The surface this binder covers on FabZ, a 3-hydroxyacyl-ACP dehydratase from the PVC group of bacteria, is made of helical segments, a strand and neighbouring loops, with aromatic, aliphatic and charged side chains among them. All structures here are computed, and whether a swap helps or hurts binding is a prediction that no measurement has checked.

Target sequence: MELPVFANVYNKSGEELLPHRPPFLFVDTLISADETGALGEYTYTEEKNSFFKGHFPDFPVVPGVVLVESMAQVAGAALVARNALGGKDKTASFLLAAVENARFRRPVRPGDKLVTVVNYVRLRPKLGVFALKGYVGDELAAECEVKCVLGEKDK

Starting design, a 69-residue minibinder: GLKEMIEKLEKAIEYLKKNDPDVSPQELYFLELELMILKNMEEEEFKKWGEIIFKFAFPAVREYEKAIS

The starting design has no reliable modelled position on the target. Each mutant is built on the running best and replaces it only by scoring above it. All swaps are in the binder.

What does F30W+N40L+I52A do, changing two residues in helix 2 and one in helix 3, none with an established contact?

Prediction: The mutant scores below the start. It also lacks a dependable pose, so contacts cannot explain the drop.

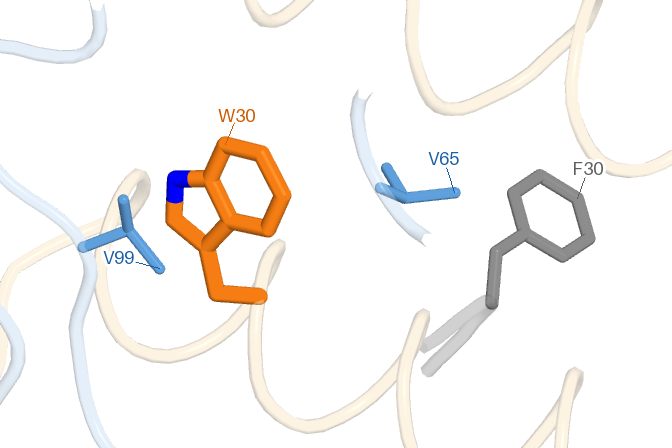
F30W near target V65 and V99, with the old binder overlaid on the new pose; the old side chain is gray, the new one orange and the target blue. The close-ups each come from a single predicted structure, whose polar contacts are dashed; some don't hold up in repeat predictions, and the text doesn't count them.

What about K55G, which removes a long, charged side chain with no known partner from helix 4?

Prediction: The effect is neutral. The binder's placement stays uncertain, and the start remains the running best.

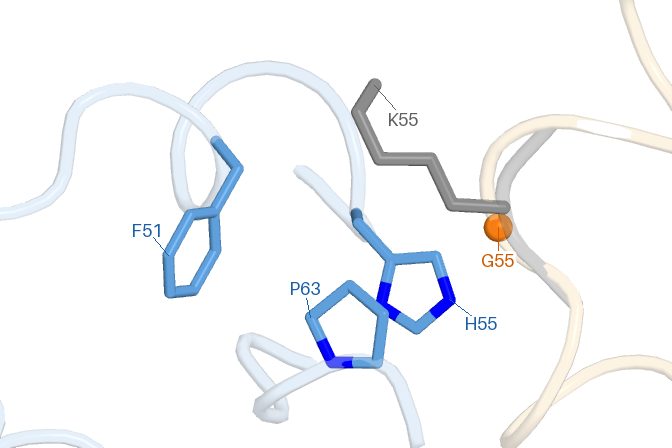
K55G beside target F51, H55 and P63.

How does Y29M fare, trading an unplaced helix 2 tyrosine for a flexible, nonpolar side chain?

Prediction: The effect is negative, and there is no trustworthy pose to say why.

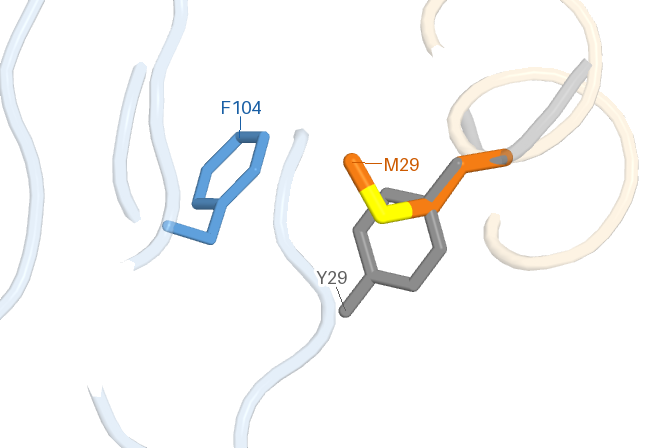
Y29M near target F104, with the old binder overlaid on the new pose.

And Q26F+Y29M+E45I, which makes helices 2 and 3 more hydrophobic at positions without defined contacts?

Prediction: This mutant scores below the start, and the added hydrophobicity leaves docking unresolved.

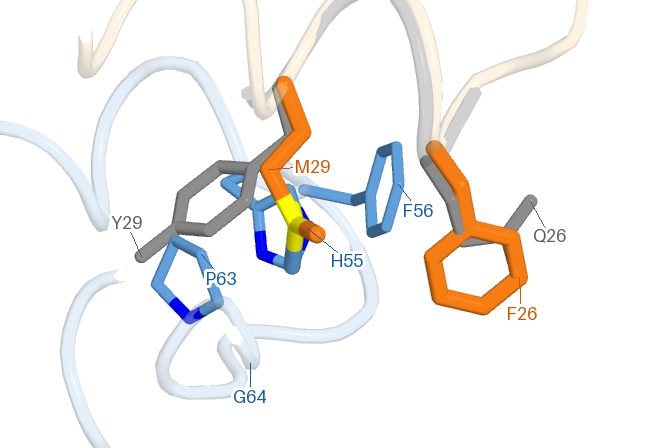
Y29M and Q26F near target H55, F56, P63 and G64, with the old binder overlaid on the new pose.

What happens with I53Q, where a helix 3 isoleucine with no settled partner becomes polar?

Prediction: The effect is positive, giving a new running best with a credible pose. Q53 rests against target G64 and F104 and hydrogen-bonds to the G64 backbone through both its main chain and its side chain. Glycine leaves its backbone accessible, and an amide can bond to it where isoleucine's side chain cannot, which may fix the binder in place.

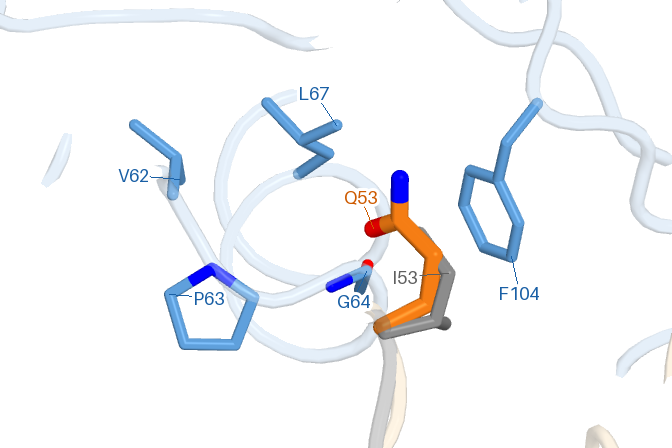
I53Q among target V62, P63, G64, L67 and F104.

What does N40G do at the end of helix 2? N40 hydrogen-bonds to the backbone of target V99, leans on E100 and forms a main-chain bond with N101.

Prediction: The mutant scores above the running best and is carried forward. G40 retains only the bond to N101. Perhaps asparagine crowds the target strand enough to outweigh its extra contacts.

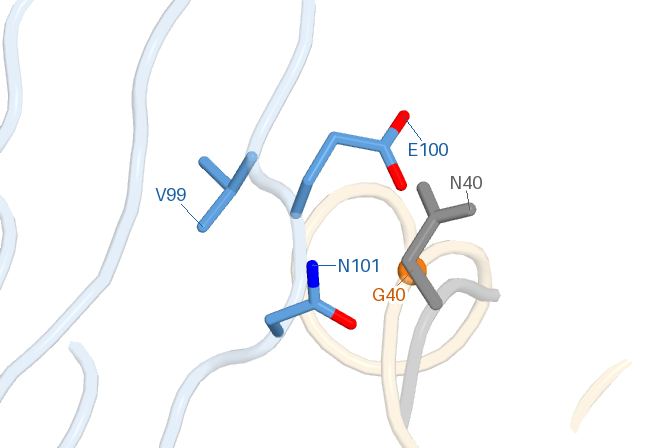
N40G beside target V99, E100 and N101.

How about Y29M+W49Y+E51M? Y29 hydrogen-bonds to target E69. In helix 3, W49 bonds to the backbone of target F104 and lies along F104 to P107, while E51 grazes target H55 and F56.

Prediction: The effect is strongly negative. M29 loses E69 and touches target F24, Y49 keeps only F104, and M51 remains peripheral. Binder M41 and E45 also lose contacts with F104. The missing E69 bond and the smaller ring are both plausible causes, but this mutant cannot separate them.

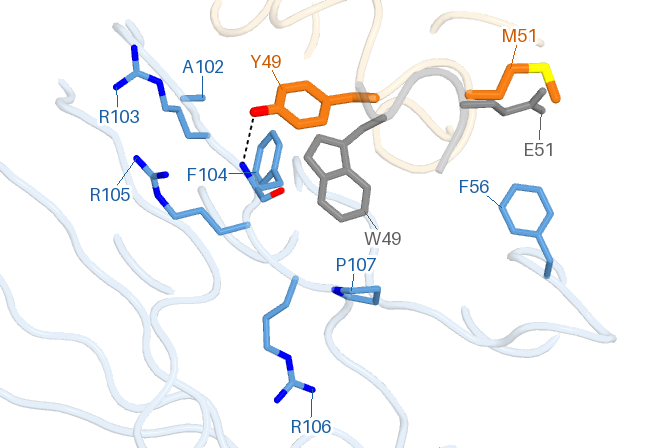
W49Y and E51M with target F56 and the loop from A102 to P107.

What follows from E34Q, which neutralizes a helix 2 glutamate lying against target V65?

Prediction: It scores below the running best. Q34 only brushes V65, and binder K55 moves from target F51, H55 and P63 to target F56. That rearrangement may matter more than the charge.

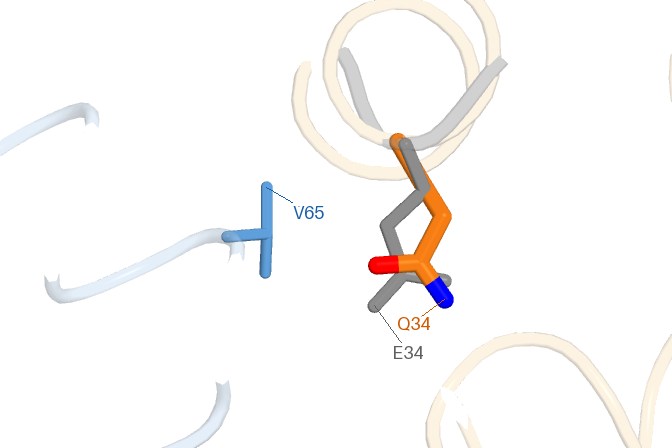
E34Q beside target V65.

What does F30A do to a position whose ring meets target F24, F26, V65 and E69?

Prediction: The effect is negative. Alanine scarcely reaches V65 and misses the rest, probably leaving a largely hydrophobic patch unfilled.

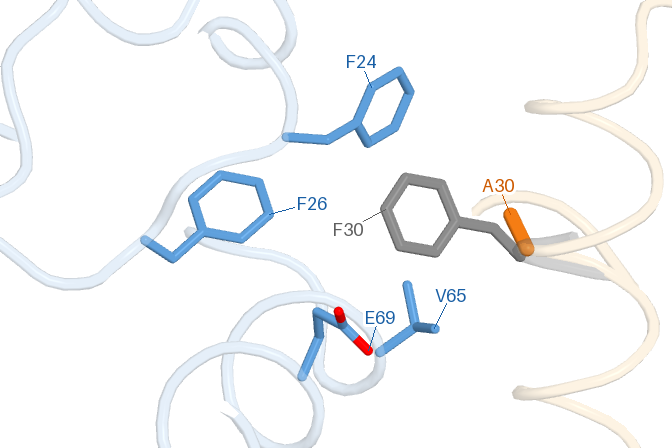
F30A with target F24, F26, V65 and E69.

And G40F, placing a ring where glycine makes just a main-chain bond to target N101?

Prediction: The mutant scores far below the running best. F40 contacts target V99 and E100, but the N101 bond disappears. Its bulk likely holds the two backbones apart.

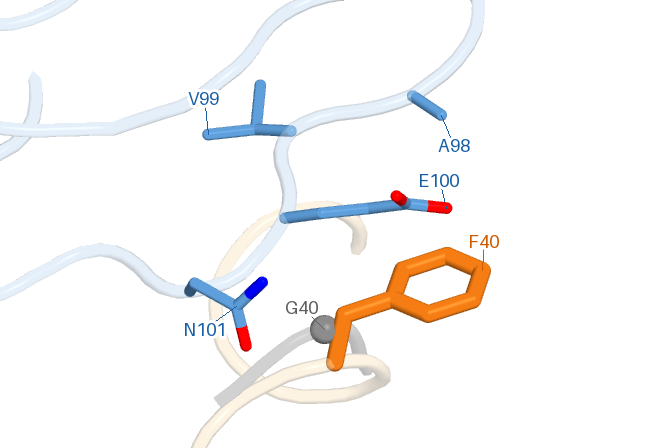
G40F beside target A98, V99, E100 and N101.

What comes of M5F+K55G+P59N? K55 lies against target F51, H55 and P63, while M5 in helix 1 and P59 in helix 4 have no consistent target contact.

Prediction: The effect is positive, and all three swaps are kept. The G55 backbone hydrogen-bonds to target H55, replacing a bond from binder I52. Binder F56 leaves target V65 for H55 and P63, and binder F54 reaches target F104. F5 and N59 still lack steady contacts. Helix 4 may sit better, but no single swap can be credited, and K55G alone was neutral in the starting design.

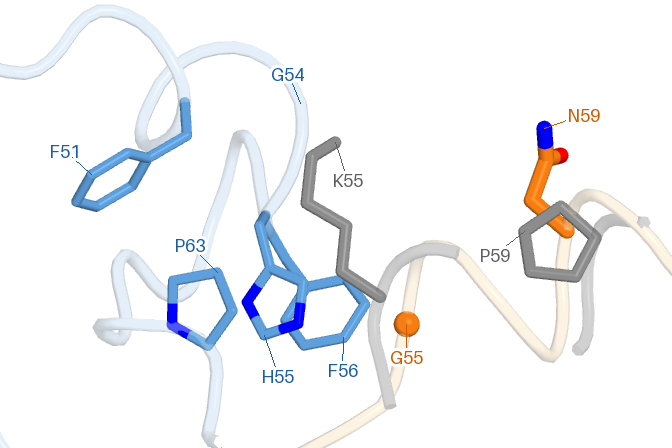
K55G and P59N with target F51, G54, H55, F56 and P63.

How does Q26I fare, given that Q26 in helix 2 touches target F24?

Prediction: It scores below the running best. I26 has no lasting target contact, so a shorter, branched side chain seems poorly shaped to reach that ring.

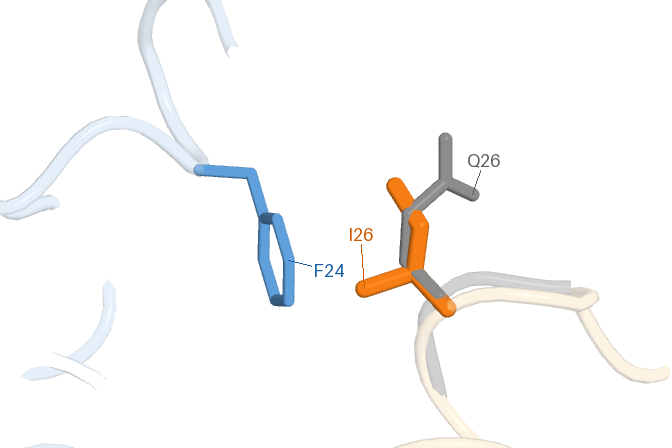
Q26I near target F24.

What about F30L+E45N+F54I? Here F30 touches target F24, F26 and V65, E45 lies against target R103 and bonds to the F104 backbone, and binder F54, in a loop, rests on F104.

Prediction: The effect is sharply negative. L30 loses F26, I54 hardly meets F104, and N45 preserves the glutamate's contacts. Binder G55 and F56 lose target H55, though I52 regains it. Reduced aromatic packing may be responsible, as may the lost charge near R103.

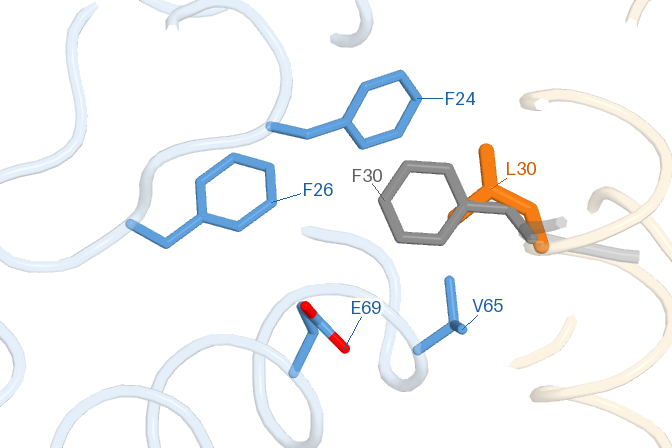
F30L with target F24, F26, V65 and E69.

What does a hydroxyl do in F56Y, where the binder's helix 4 ring sits against target F51, H55 and P63?

Prediction: The mutant scores below the running best. Y56 keeps P63 and picks up V65 but leaves F51 and H55. The hydroxyl may fit poorly there, displacing the ring.

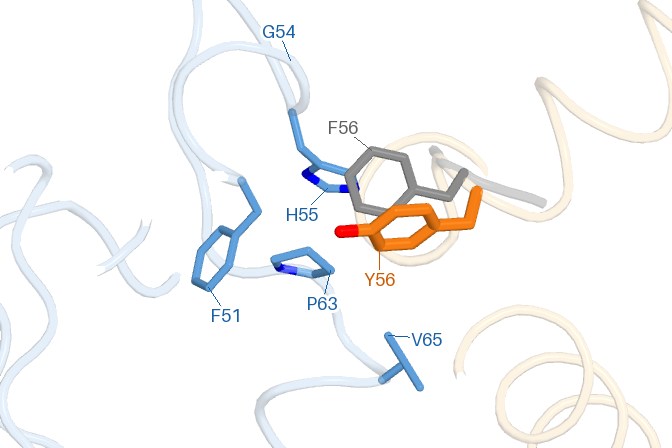
F56Y among target F51, G54, H55, P63 and V65.

How does Q26H change things for the glutamine that touches target F24?

Prediction: It scores about level, so glutamine stays. H26 also reaches F24, suggesting that either planar polar group can serve.

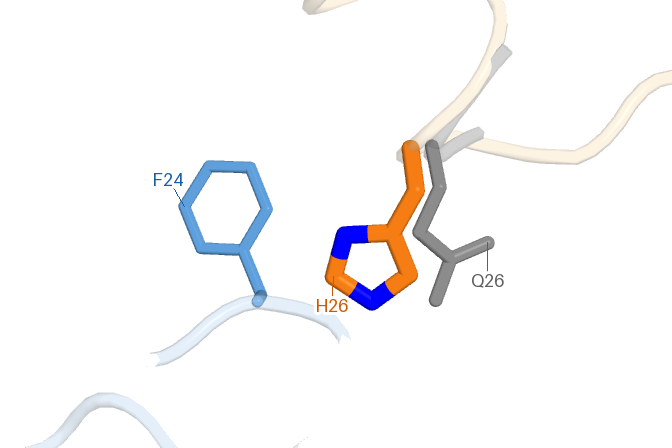
Q26H beside target F24.

What does G40A do, adding a methyl next to the main-chain bond with target N101?

Prediction: The effect is roughly neutral, and glycine stays. A40 keeps that bond, adds another to target A102 and touches V99 and E100. Meanwhile binder F30 loses target F26 and binder E45 loses its F104 bond. A methyl apparently fits, with gains and losses balancing.

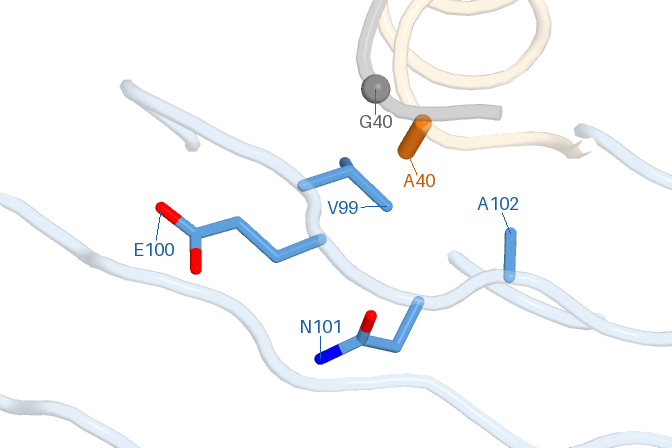
G40A with target V99, E100, N101 and A102.

What does E34Q do in the current running best, where E34 still lies against target V65?

Prediction: The effect is positive, and the swap is kept. Q34 holds its contact with V65, and binder F56 gains target G54. A neutral amide may suit valine better than a charge does, but the same swap lost before M5F+K55G+P59N, so any benefit seems to depend on its surroundings.

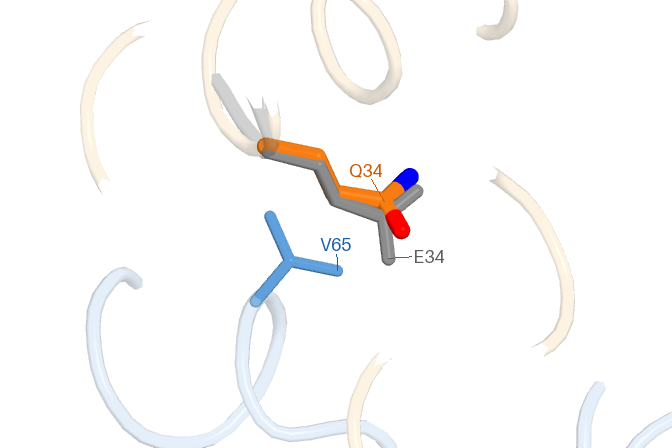
E34Q against target V65.

The overall best carries M5F+E34Q+N40G+I53Q+K55G+P59N. It scores far above the start and has a confidently predicted interface.

Final sequence: GLKEFIEKLEKAIEYLKKNDPDVSPQELYFLELQLMILKGMEEEEFKKWGEIQFGFAFNAVREYEKAIS

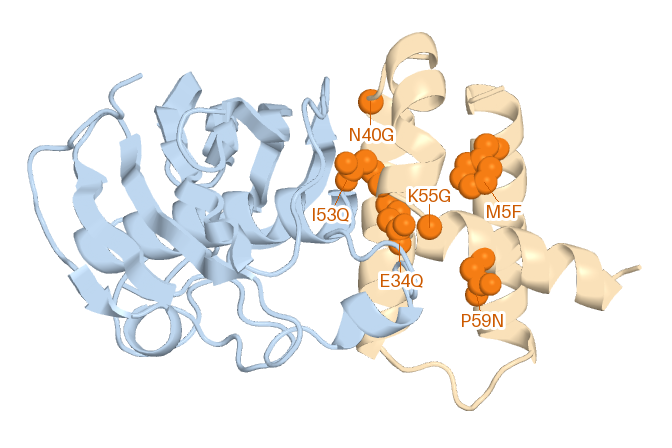
The final complex, with the target pale blue, the binder pale orange and side chains that differ from the start as orange spheres.

What, then, does this target want? Along binder helix 2, the predictions favor phenylalanine at 30 against target F24, F26 and V65, and glycine or alanine at 40, preserving the backbone bond to target N101. Glutamine or histidine serves at 26, while glutamine at 34 is favored only in the later background. In the model, binder Y29 bonds to target E69, and binder L33, M36 and I37, never varied, cover target V65, V68 and L96 to V99.

Beyond that helix, the predictions favor glutamine at 53 for the backbone of target G64, and phenylalanine at 56 against target F51, H55 and P63. Binder M41, E45, W49 and F54 gather around target F104, and G55 bonds to target H55, though none of these was tested alone in a docked design.

The predictions argue against bulk at binder position 40, alanine at 30, isoleucine at 26 and tyrosine at 56, and, less certainly, against shrinking the aromatic side chains at 49 and 54.